Designing a minibinder against YceD

The target is the large ribosomal RNA subunit accumulation protein YceD, from Alcaligenaceae.

Target sequence: MRKIDVYTFIAQQRPIAKPLIGEADISHFRRFCSDLPTQKLATESLDESLVRNQVYWQVEGEQLSTEVYPQGRYLLHFLIEAEPVVICQRCMKPFRFALTVEATVEVVPSEQQLEAVSESGEVVLDDYEKVVANPYLDILELVEDELILALPFMPSHESCAEGQALLDEYATPAEESPFAVLKNLKNS

Starting binder: SYDDYVIYERMYDGDNRYIVGEDDDGDVYLFKIDEDGNVLKSAKLDDDGNIKDTFKEDDDFLTFFP

Predicted starting complex, target first:
Amino acid sequence: MRKIDVYTFIAQQRPIAKPLIGEADISHFRRFCSDLPTQKLATESLDESLVRNQVYWQVEGEQLSTEVYPQGRYLLHFLIEAEPVVICQRCMKPFRFALTVEATVEVVPSEQQLEAVSESGEVVLDDYEKVVANPYLDILELVEDELILALPFMPSHESCAEGQALLDEYATPAEESPFAVLKNLKNS
Amino acid sequence: SYDDYVIYERMYDGDNRYIVGEDDDGDVYLFKIDEDGNVLKSAKLDDDGNIKDTFKEDDDFLTFFP
């Protein structure tokens, strides 16, 4: 699994954010898929399922400096899109659940700083989930963590009678999405 | 060519496009590609996902890859 130097990445997000955008087949997220059905609907061809199985992720870095944290806080902003096949808890049939995740994670250099931040007593209105990096971080592992957290325990269609057919017809490629450049590279 | 590779991920940083893939021998590579998918540059990755030091003209890869 590829790791990045997270502090170098965040430093390069100035003066203008330059996000890293990626995609990976959902089958590579083994923890996320462990309790899910086969990632292919019976109505899909193999090629269709491979396209719809792509997990798209974007990460941006930000360094904040405040009176409370004069040495700065290091943040990663994630945007994740996926269409996992899950079992509808209403009709018990598999369907593609549209999953969009926006998450912010704070990077800290050691486990001691996880506790020191909580003990300051000062209320920080943006209480971010924290991860340790010294300085390397596996981005796909974090993407998987966010997917696991975001998936509803009891997913269901918006409409069991017609929801799947409407989703297939209205599931136009997101040419306007930040991920469109990656979709153009899937020709083989 | 990466056509015979198992593709783990694709990435875009606003200027450059990258692919990470595994060959038949289980070796993992990072590829820099153009808009048409042609390989411009490649580097073998070690077990930790770091670029091996066979790659010395590396200003063309992302500086935050270890």

All the structures and binding effects we discuss come from computation rather than measurement.

1. We begin with Glu9→Arg + Asp13→Val + Leu62→Ala + Pro66→Gly in the binder. Glu9 forms a salt bridge with target Arg2 and touches Ala24. Asp13 meets target Lys18, Leu62 grazes target Leu20, and Pro66 rests against target Lys3 and Tyr136. Carrying these substitutions, the predicted complex appears far less stable than the starting one, which remains our template, the best design so far. No reliable binding arrangement emerges. Repulsion between the new arginine and target Arg2 is plausible, but we cannot single it out.

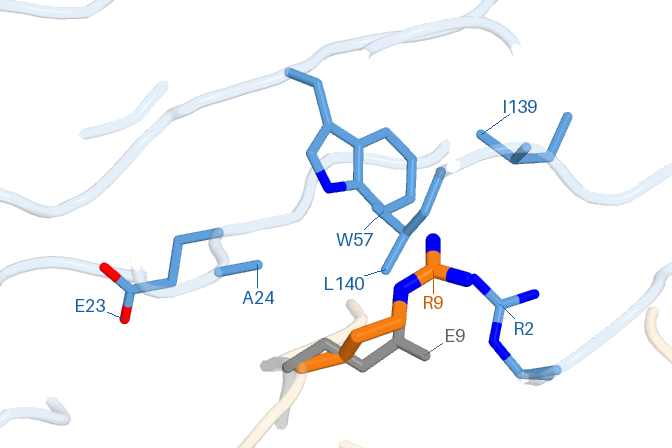
Glu9→Arg, laid onto the earlier pose, with the old side chain gray, the new one orange, and target residues including Arg2 and Ala24 blue. Throughout, dashed lines are the polar contacts of just the one model drawn; the discussion ignores those that don't recur across predictions.

2. Next is Tyr12→Leu + Phe64→His + Pro66→Ala. Tyr12 pairs its backbone with target Ile21 and touches Val181. Phe64 lies against target Ile4, Thr8, Phe9 and Leu20, and Pro66 against target Lys3 and Tyr136. The combination probably impairs binding, according to the prediction. Leu12 keeps the backbone bond and His64 hydrogen-bonds to target Gln12, but the substituted positions lose target Val181, Leu20 and Lys3, and binder Asp15 loses its salt bridge. These losses may add up.

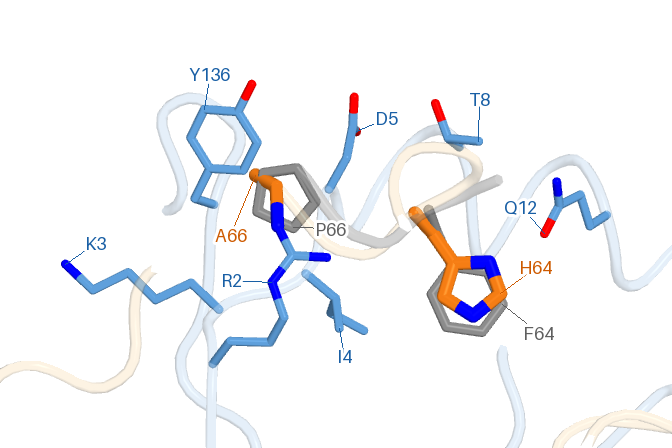
Phe64→His + Pro66→Ala beside target Lys3, Ile4, Gln12 and Tyr136.

3. Consider Tyr12→Arg, which alone replaces the tyrosine touching target Ile21 and Val181. Predicted binding is far worse, and the mutant cannot be placed on the target with confidence. This particular template may depend on the tyrosine's packing, though we have no new contacts to check.

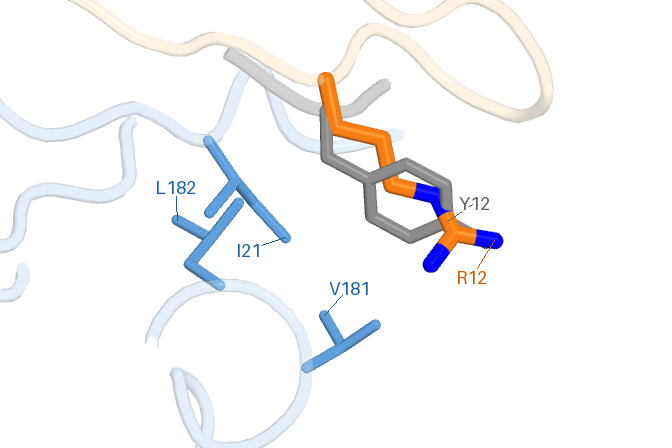
Tyr12→Arg near target Ile21, Val181 and Leu182.

4. Asp34→Glu lengthens a loop residue with no lasting target contact. Put simply, the binder is expected to stick much as before. Glutamate keeps the charge and likewise stays off the target, so we keep the template.

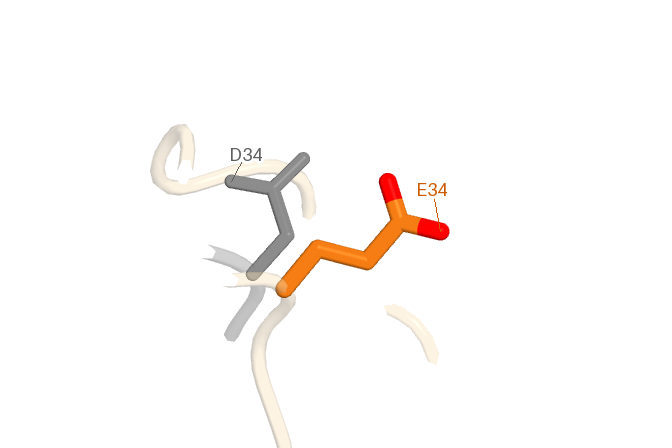
Asp34→Glu, with no target residue close enough to draw.

5. Phe64→His now comes alone, replacing the ring that sits against target Ile4, Thr8, Phe9 and Leu20. Should it be made, recognition is predicted to continue essentially unaltered, and the template stands. A hydrogen bond to target Gln12 may offset the lost packing. The decline in mutant 2 therefore probably involves its other substitutions, or the combination.

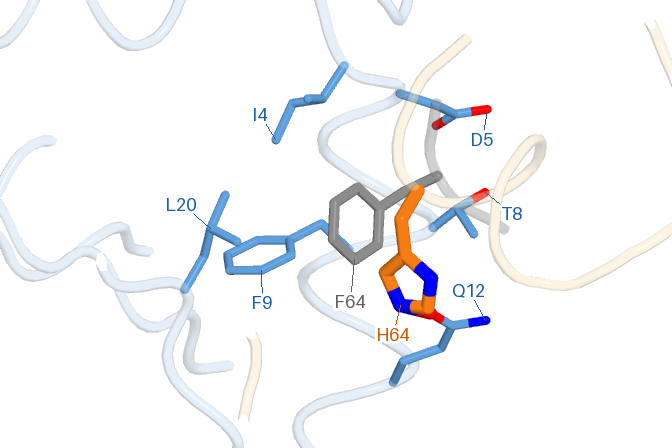
Phe64→His among target Ile4, Phe9, Gln12 and Leu20.

6. Asn50→Phe changes a loop residue that has no steady partner on the target. With it, the modelled complex appears more stable, and this becomes the template. Phe50 settles against target Lys3 and Tyr136, while binder Asp48 and Gly49 gain backbone hydrogen bonds to that lysine. The ring probably suits the tyrosine and the lysine's hydrocarbon stem, anchoring the loop well enough to outweigh some contacts lost by binder Phe64.

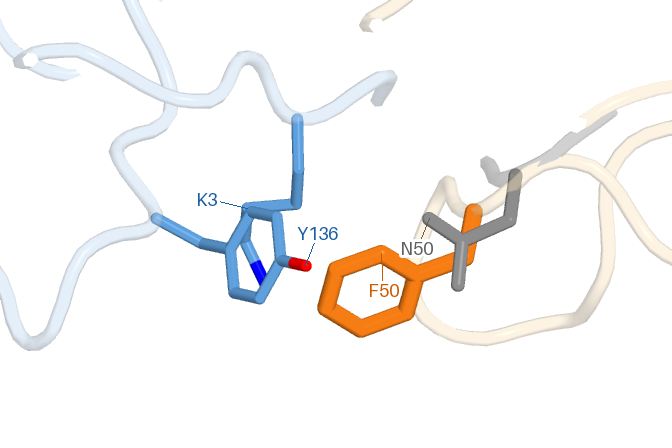
Asn50→Phe with target Lys3 and Tyr136.

7. Asp15→Glu extends a loop residue that forms a salt bridge with target Lys18. It probably makes no real difference to computed binding, and is not retained. Glutamate forms the same bridge, suggesting that either length will serve.

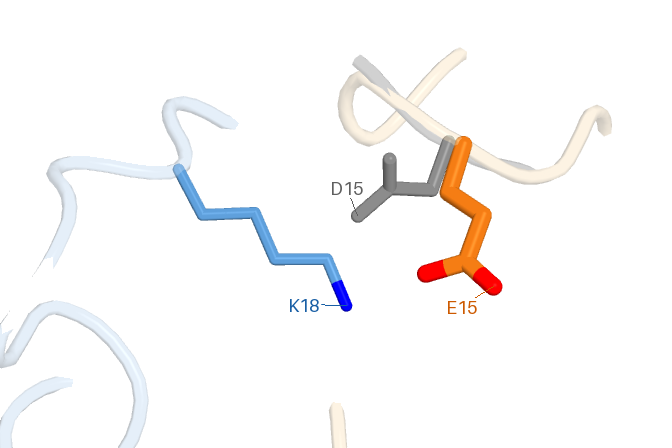
Asp15→Glu near target Lys18, with the old binder laid onto the new pose.

8. Consider Ile7→Phe, in the first strand, where isoleucine only brushes target His28. It tends to leave predicted binding alone, so Ile7 stays. The ring finds no steady partner, and contacts gained elsewhere, including a backbone bond from binder Tyr8 to target Asp25, bring no evident benefit.

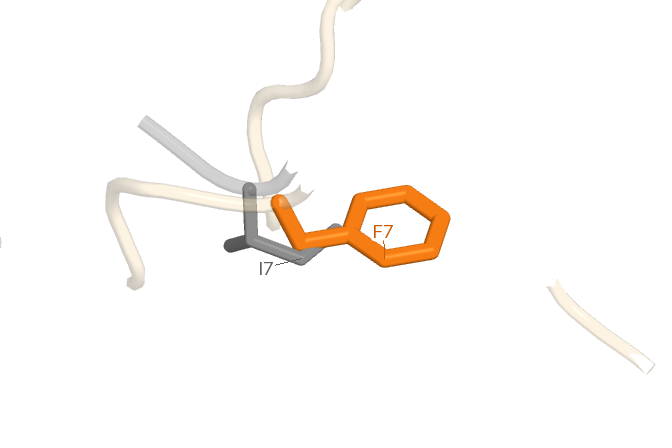
Ile7→Phe, with no target residue within drawing range.

9. Now take Tyr8→Leu + Phe50→Arg + Thr63→Ala. Tyr8 touches target His28, Phe50 touches target Lys3 and Tyr136, and Thr63 skims target Ile4, Asp5, Thr8 and Gln12. Put simply, this mutant is predicted to stick more tightly, and it becomes the template. Leu8 and Arg50 preserve the packing and add hydrogen bonds to target His28 and Tyr136 respectively, Leu8 through its backbone. Ala63 pairs its backbone with target Asp5 and touches Phe9. Smaller side chains at 8 and 63 may let the backbone approach, but the credit belongs to the set.

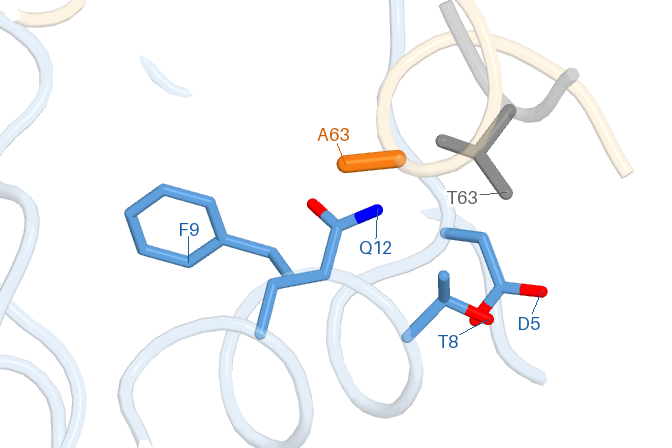
Thr63→Ala beside target Asp5, Thr8, Phe9 and Gln12.

10. Met11→Tyr replaces a first-strand residue nestled against target Arg2, Leu20 and Trp57. Should we make it, recognition is expected to deteriorate. Tyr11 touches target Leu20, Gly22 and Trp57 but not Arg2. Binder Leu45 also loses that arginine, and binder Gly49 loses its bond to target Lys3. A rigid ring may fit here less easily than flexible methionine, which we keep.

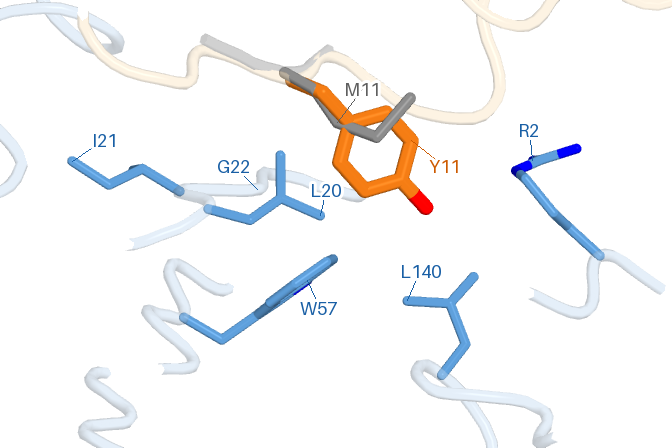
Met11→Tyr near target Arg2, Leu20, Gly22 and Trp57, with the old binder laid onto the new pose.

11. In Ile7→Leu + Gly49→Gln + Pro66→Tyr, the outgoing isoleucine grazes target His28, the glycine bonds to the backbone of target Lys3, and the proline rests on target Tyr136. The predicted complex appears far less stable than the template. Leu7 changes little, Gln49 loses the backbone bond, and Tyr66 makes only glancing contact. Binder Arg50 also stops packing against target Tyr136. The loops may need the backbone shapes that glycine and proline favor, although the effects are not separated.

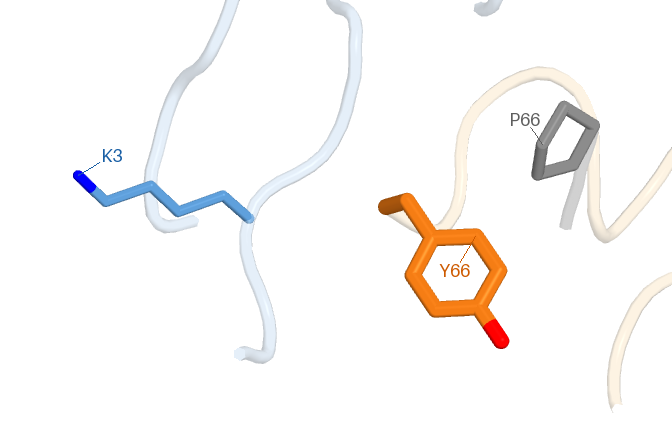
Pro66→Tyr beside target Lys3, with the old binder laid onto the new pose.

12. Asp13→Tyr exchanges a first-strand residue that leans on target Lys18 and forms a salt bridge with it. The prediction is that this probably improves binding, and we carry it forward. Tyr13 reaches target Phe9, Gln12, Lys18, Pro19 and Leu20, and hydrogen-bonds to that glutamine. Covering this largely nonpolar patch with a polar-tipped ring seems worth more than the charge pair.

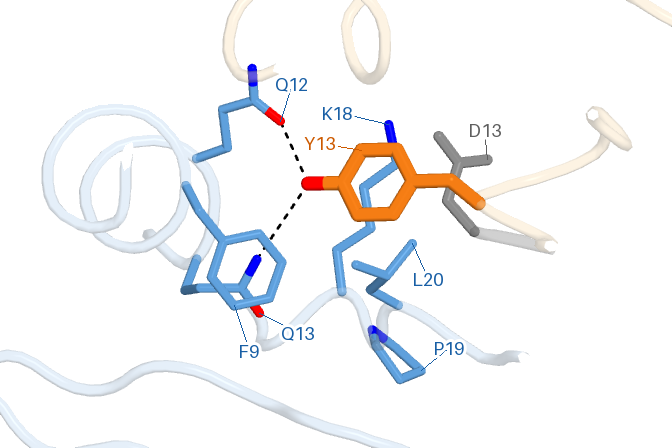
Asp13→Tyr among target Phe9, Gln12, Lys18, Pro19 and Leu20.

13. Consider Met11→Phe + Gly49→Val + Asp60→Tyr. In this template, Met11 touches target Trp57, Gly49 brushes target Arg2, and Asp60 has a backbone hydrogen bond to target Gln12 and a salt bridge with Lys18. The set tends to worsen modelled binding, so we drop it. Phe11 keeps target Trp57, Val49 has no steady contact, and Tyr60 moves to target Thr8. Binder Phe61 gains contacts while Tyr13 and Phe64 lose some, suggesting a rearrangement that costs more than it returns.

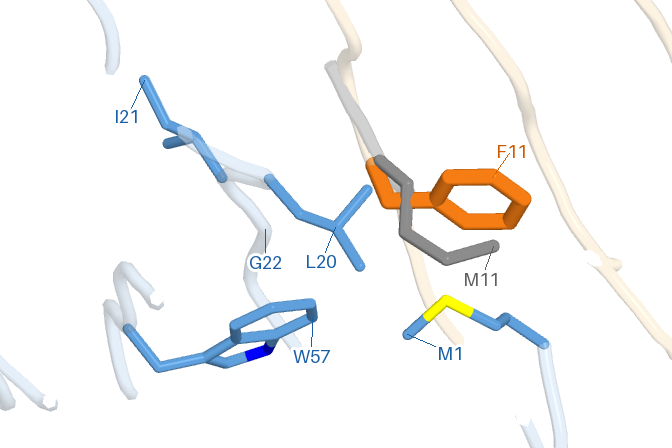
Met11→Phe near target Leu20, Gly22 and Trp57.

14. Tyr12→Arg returns, now replacing a tyrosine that both packs against and hydrogen-bonds to target Ile21 and Glu23. Put simply, the binder is predicted to stick about as before, and the template is unchanged. Arg12 retains just the backbone bond to target Ile21. Compare mutant 3: the anchors acquired since then may make the tyrosine dispensable.

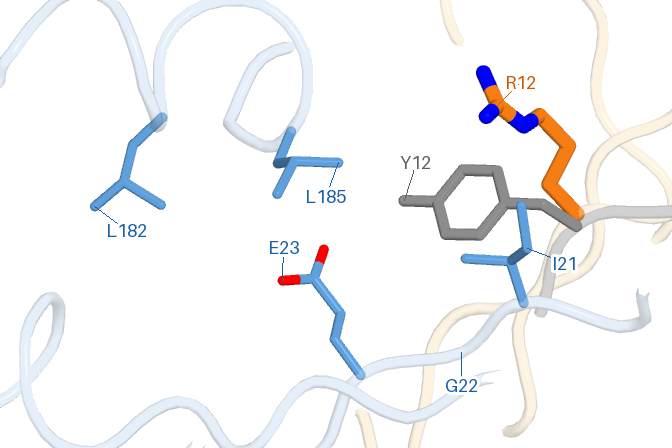
Tyr12→Arg beside target Ile21, Gly22 and Glu23.

15. Met11→Gln + Tyr12→Val + Tyr13→Gln alters consecutive strand residues, which touch target Trp57, target Ile21 and Glu23, and the patch around target Phe9, respectively. Should these be made, predicted recognition deteriorates sharply. Gln11 still meets target Trp57 and Val12 keeps the backbone bond. Gln13 bonds to the backbone of target Lys18 and touches Leu20, but loses Phe9, Gln12 and Pro19. Backbone pairing apparently cannot make up for so much lost nonpolar surface.

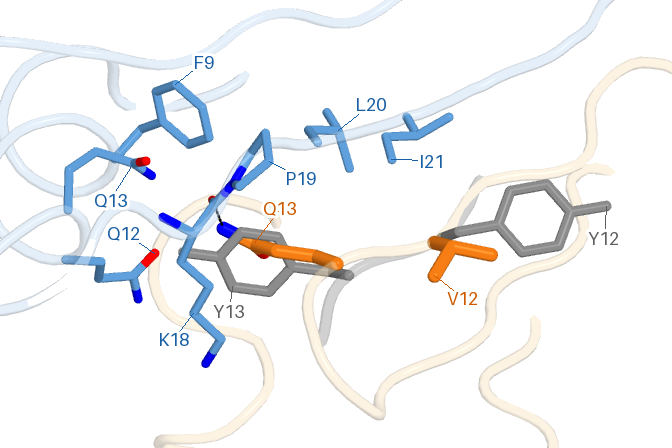
Tyr12→Val + Tyr13→Gln with target Phe9, Gln12, Lys18, Leu20 and Ile21.

16. Val6→Thr introduces a hydroxyl at a first-strand position with no persistent target contact. Carrying it, the computed complex appears about as stable as the template, which we keep. Threonine makes no steady contact either, and its similar branched shape probably suits the strand.

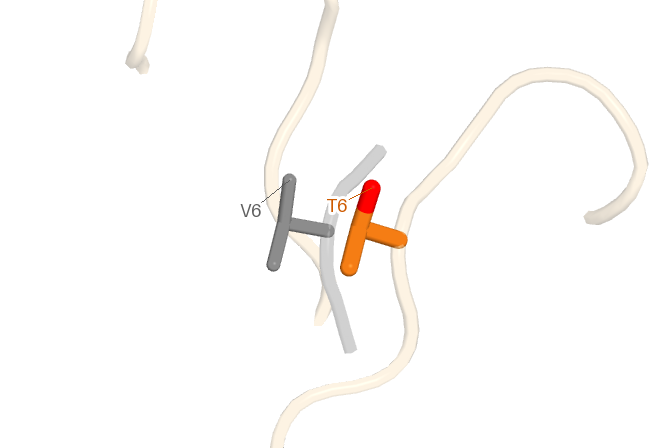
Val6→Thr, with no target residue near enough to show.

17. Take Tyr12→Arg + Lys41→Ala + Arg50→Phe + Thr54→Leu. Tyr12 contacts target Ile21 and Glu23, whereas Lys41, Thr54 and, by now, Arg50 have no steady hold on the target. Together the substitutions probably improve binding, as modelled, and we adopt them. Arg12 keeps its backbone bond, and Ala41 and Leu54 stay off the target. Phe50 engages target Lys3 and Tyr136, binder Asp48 bonds to that lysine, and binder Phe65 and Pro66 gain target Ile4. Renewed loop anchoring is a plausible reason, echoing mutant 6, but no substitution is isolated here.

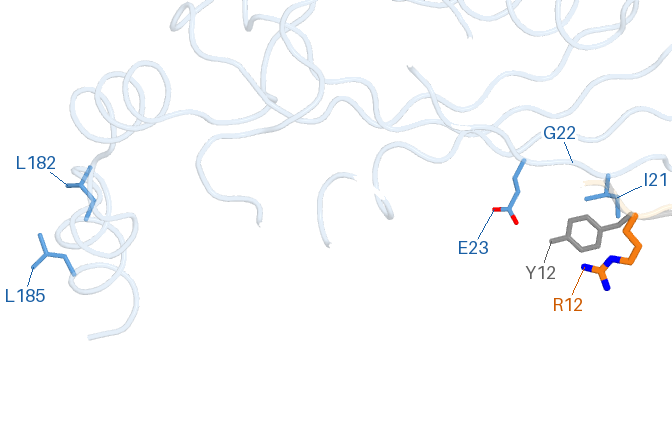
Tyr12→Arg near target Ile21, Glu23, Leu182 and Leu185.

Mutant 17 is the best design overall, predicted to bind far better than the start and with a confidently modelled interface. It carries Tyr8→Leu + Tyr12→Arg + Asp13→Tyr + Lys41→Ala + Asn50→Phe + Thr54→Leu + Thr63→Ala.

Final binder: SYDDYVILERMRYGDNRYIVGEDDDGDVYLFKIDEDGNVLASAKLDDDGFIKDLFKEDDDFLAFFP

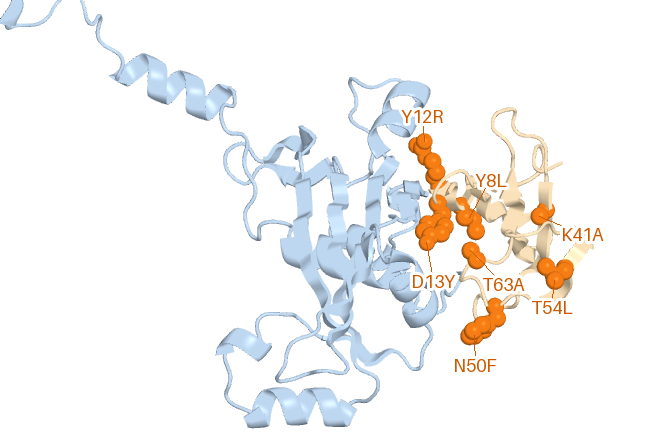
The final complex, with the target pale blue, the binder pale orange, and side chains that differ from the start as orange spheres.

So what does this target want? The predictions favor a binder strand whose backbone at positions 10 and 12 pairs with target Glu23 and Ile21. Along it, they favor an acidic residue at 9 facing target Arg2, flexible methionine at 11 against target Trp57, and tyrosine at 13 covering the patch around target Phe9 and Leu20. The side chain at 12 appears negotiable once the rest is anchored.

In the loops, they favor glycine at 49 and a side chain at 50 that can lie against target Lys3 and Tyr136: phenylalanine does so, and arginine does in some templates. The binder's nonpolar tail, Phe64, Phe65 and Pro66, covers the region around target Ile4, although histidine at 64 is tolerated in the starting design.

The predictions disfavor tyrosine at 11. They also disfavor combinations that reverse the charge at 9, strip the large nonpolar side chains from 11 through 13, or replace Gly49 or Pro66. Conservative substitutions away from the interface are expected to offer little.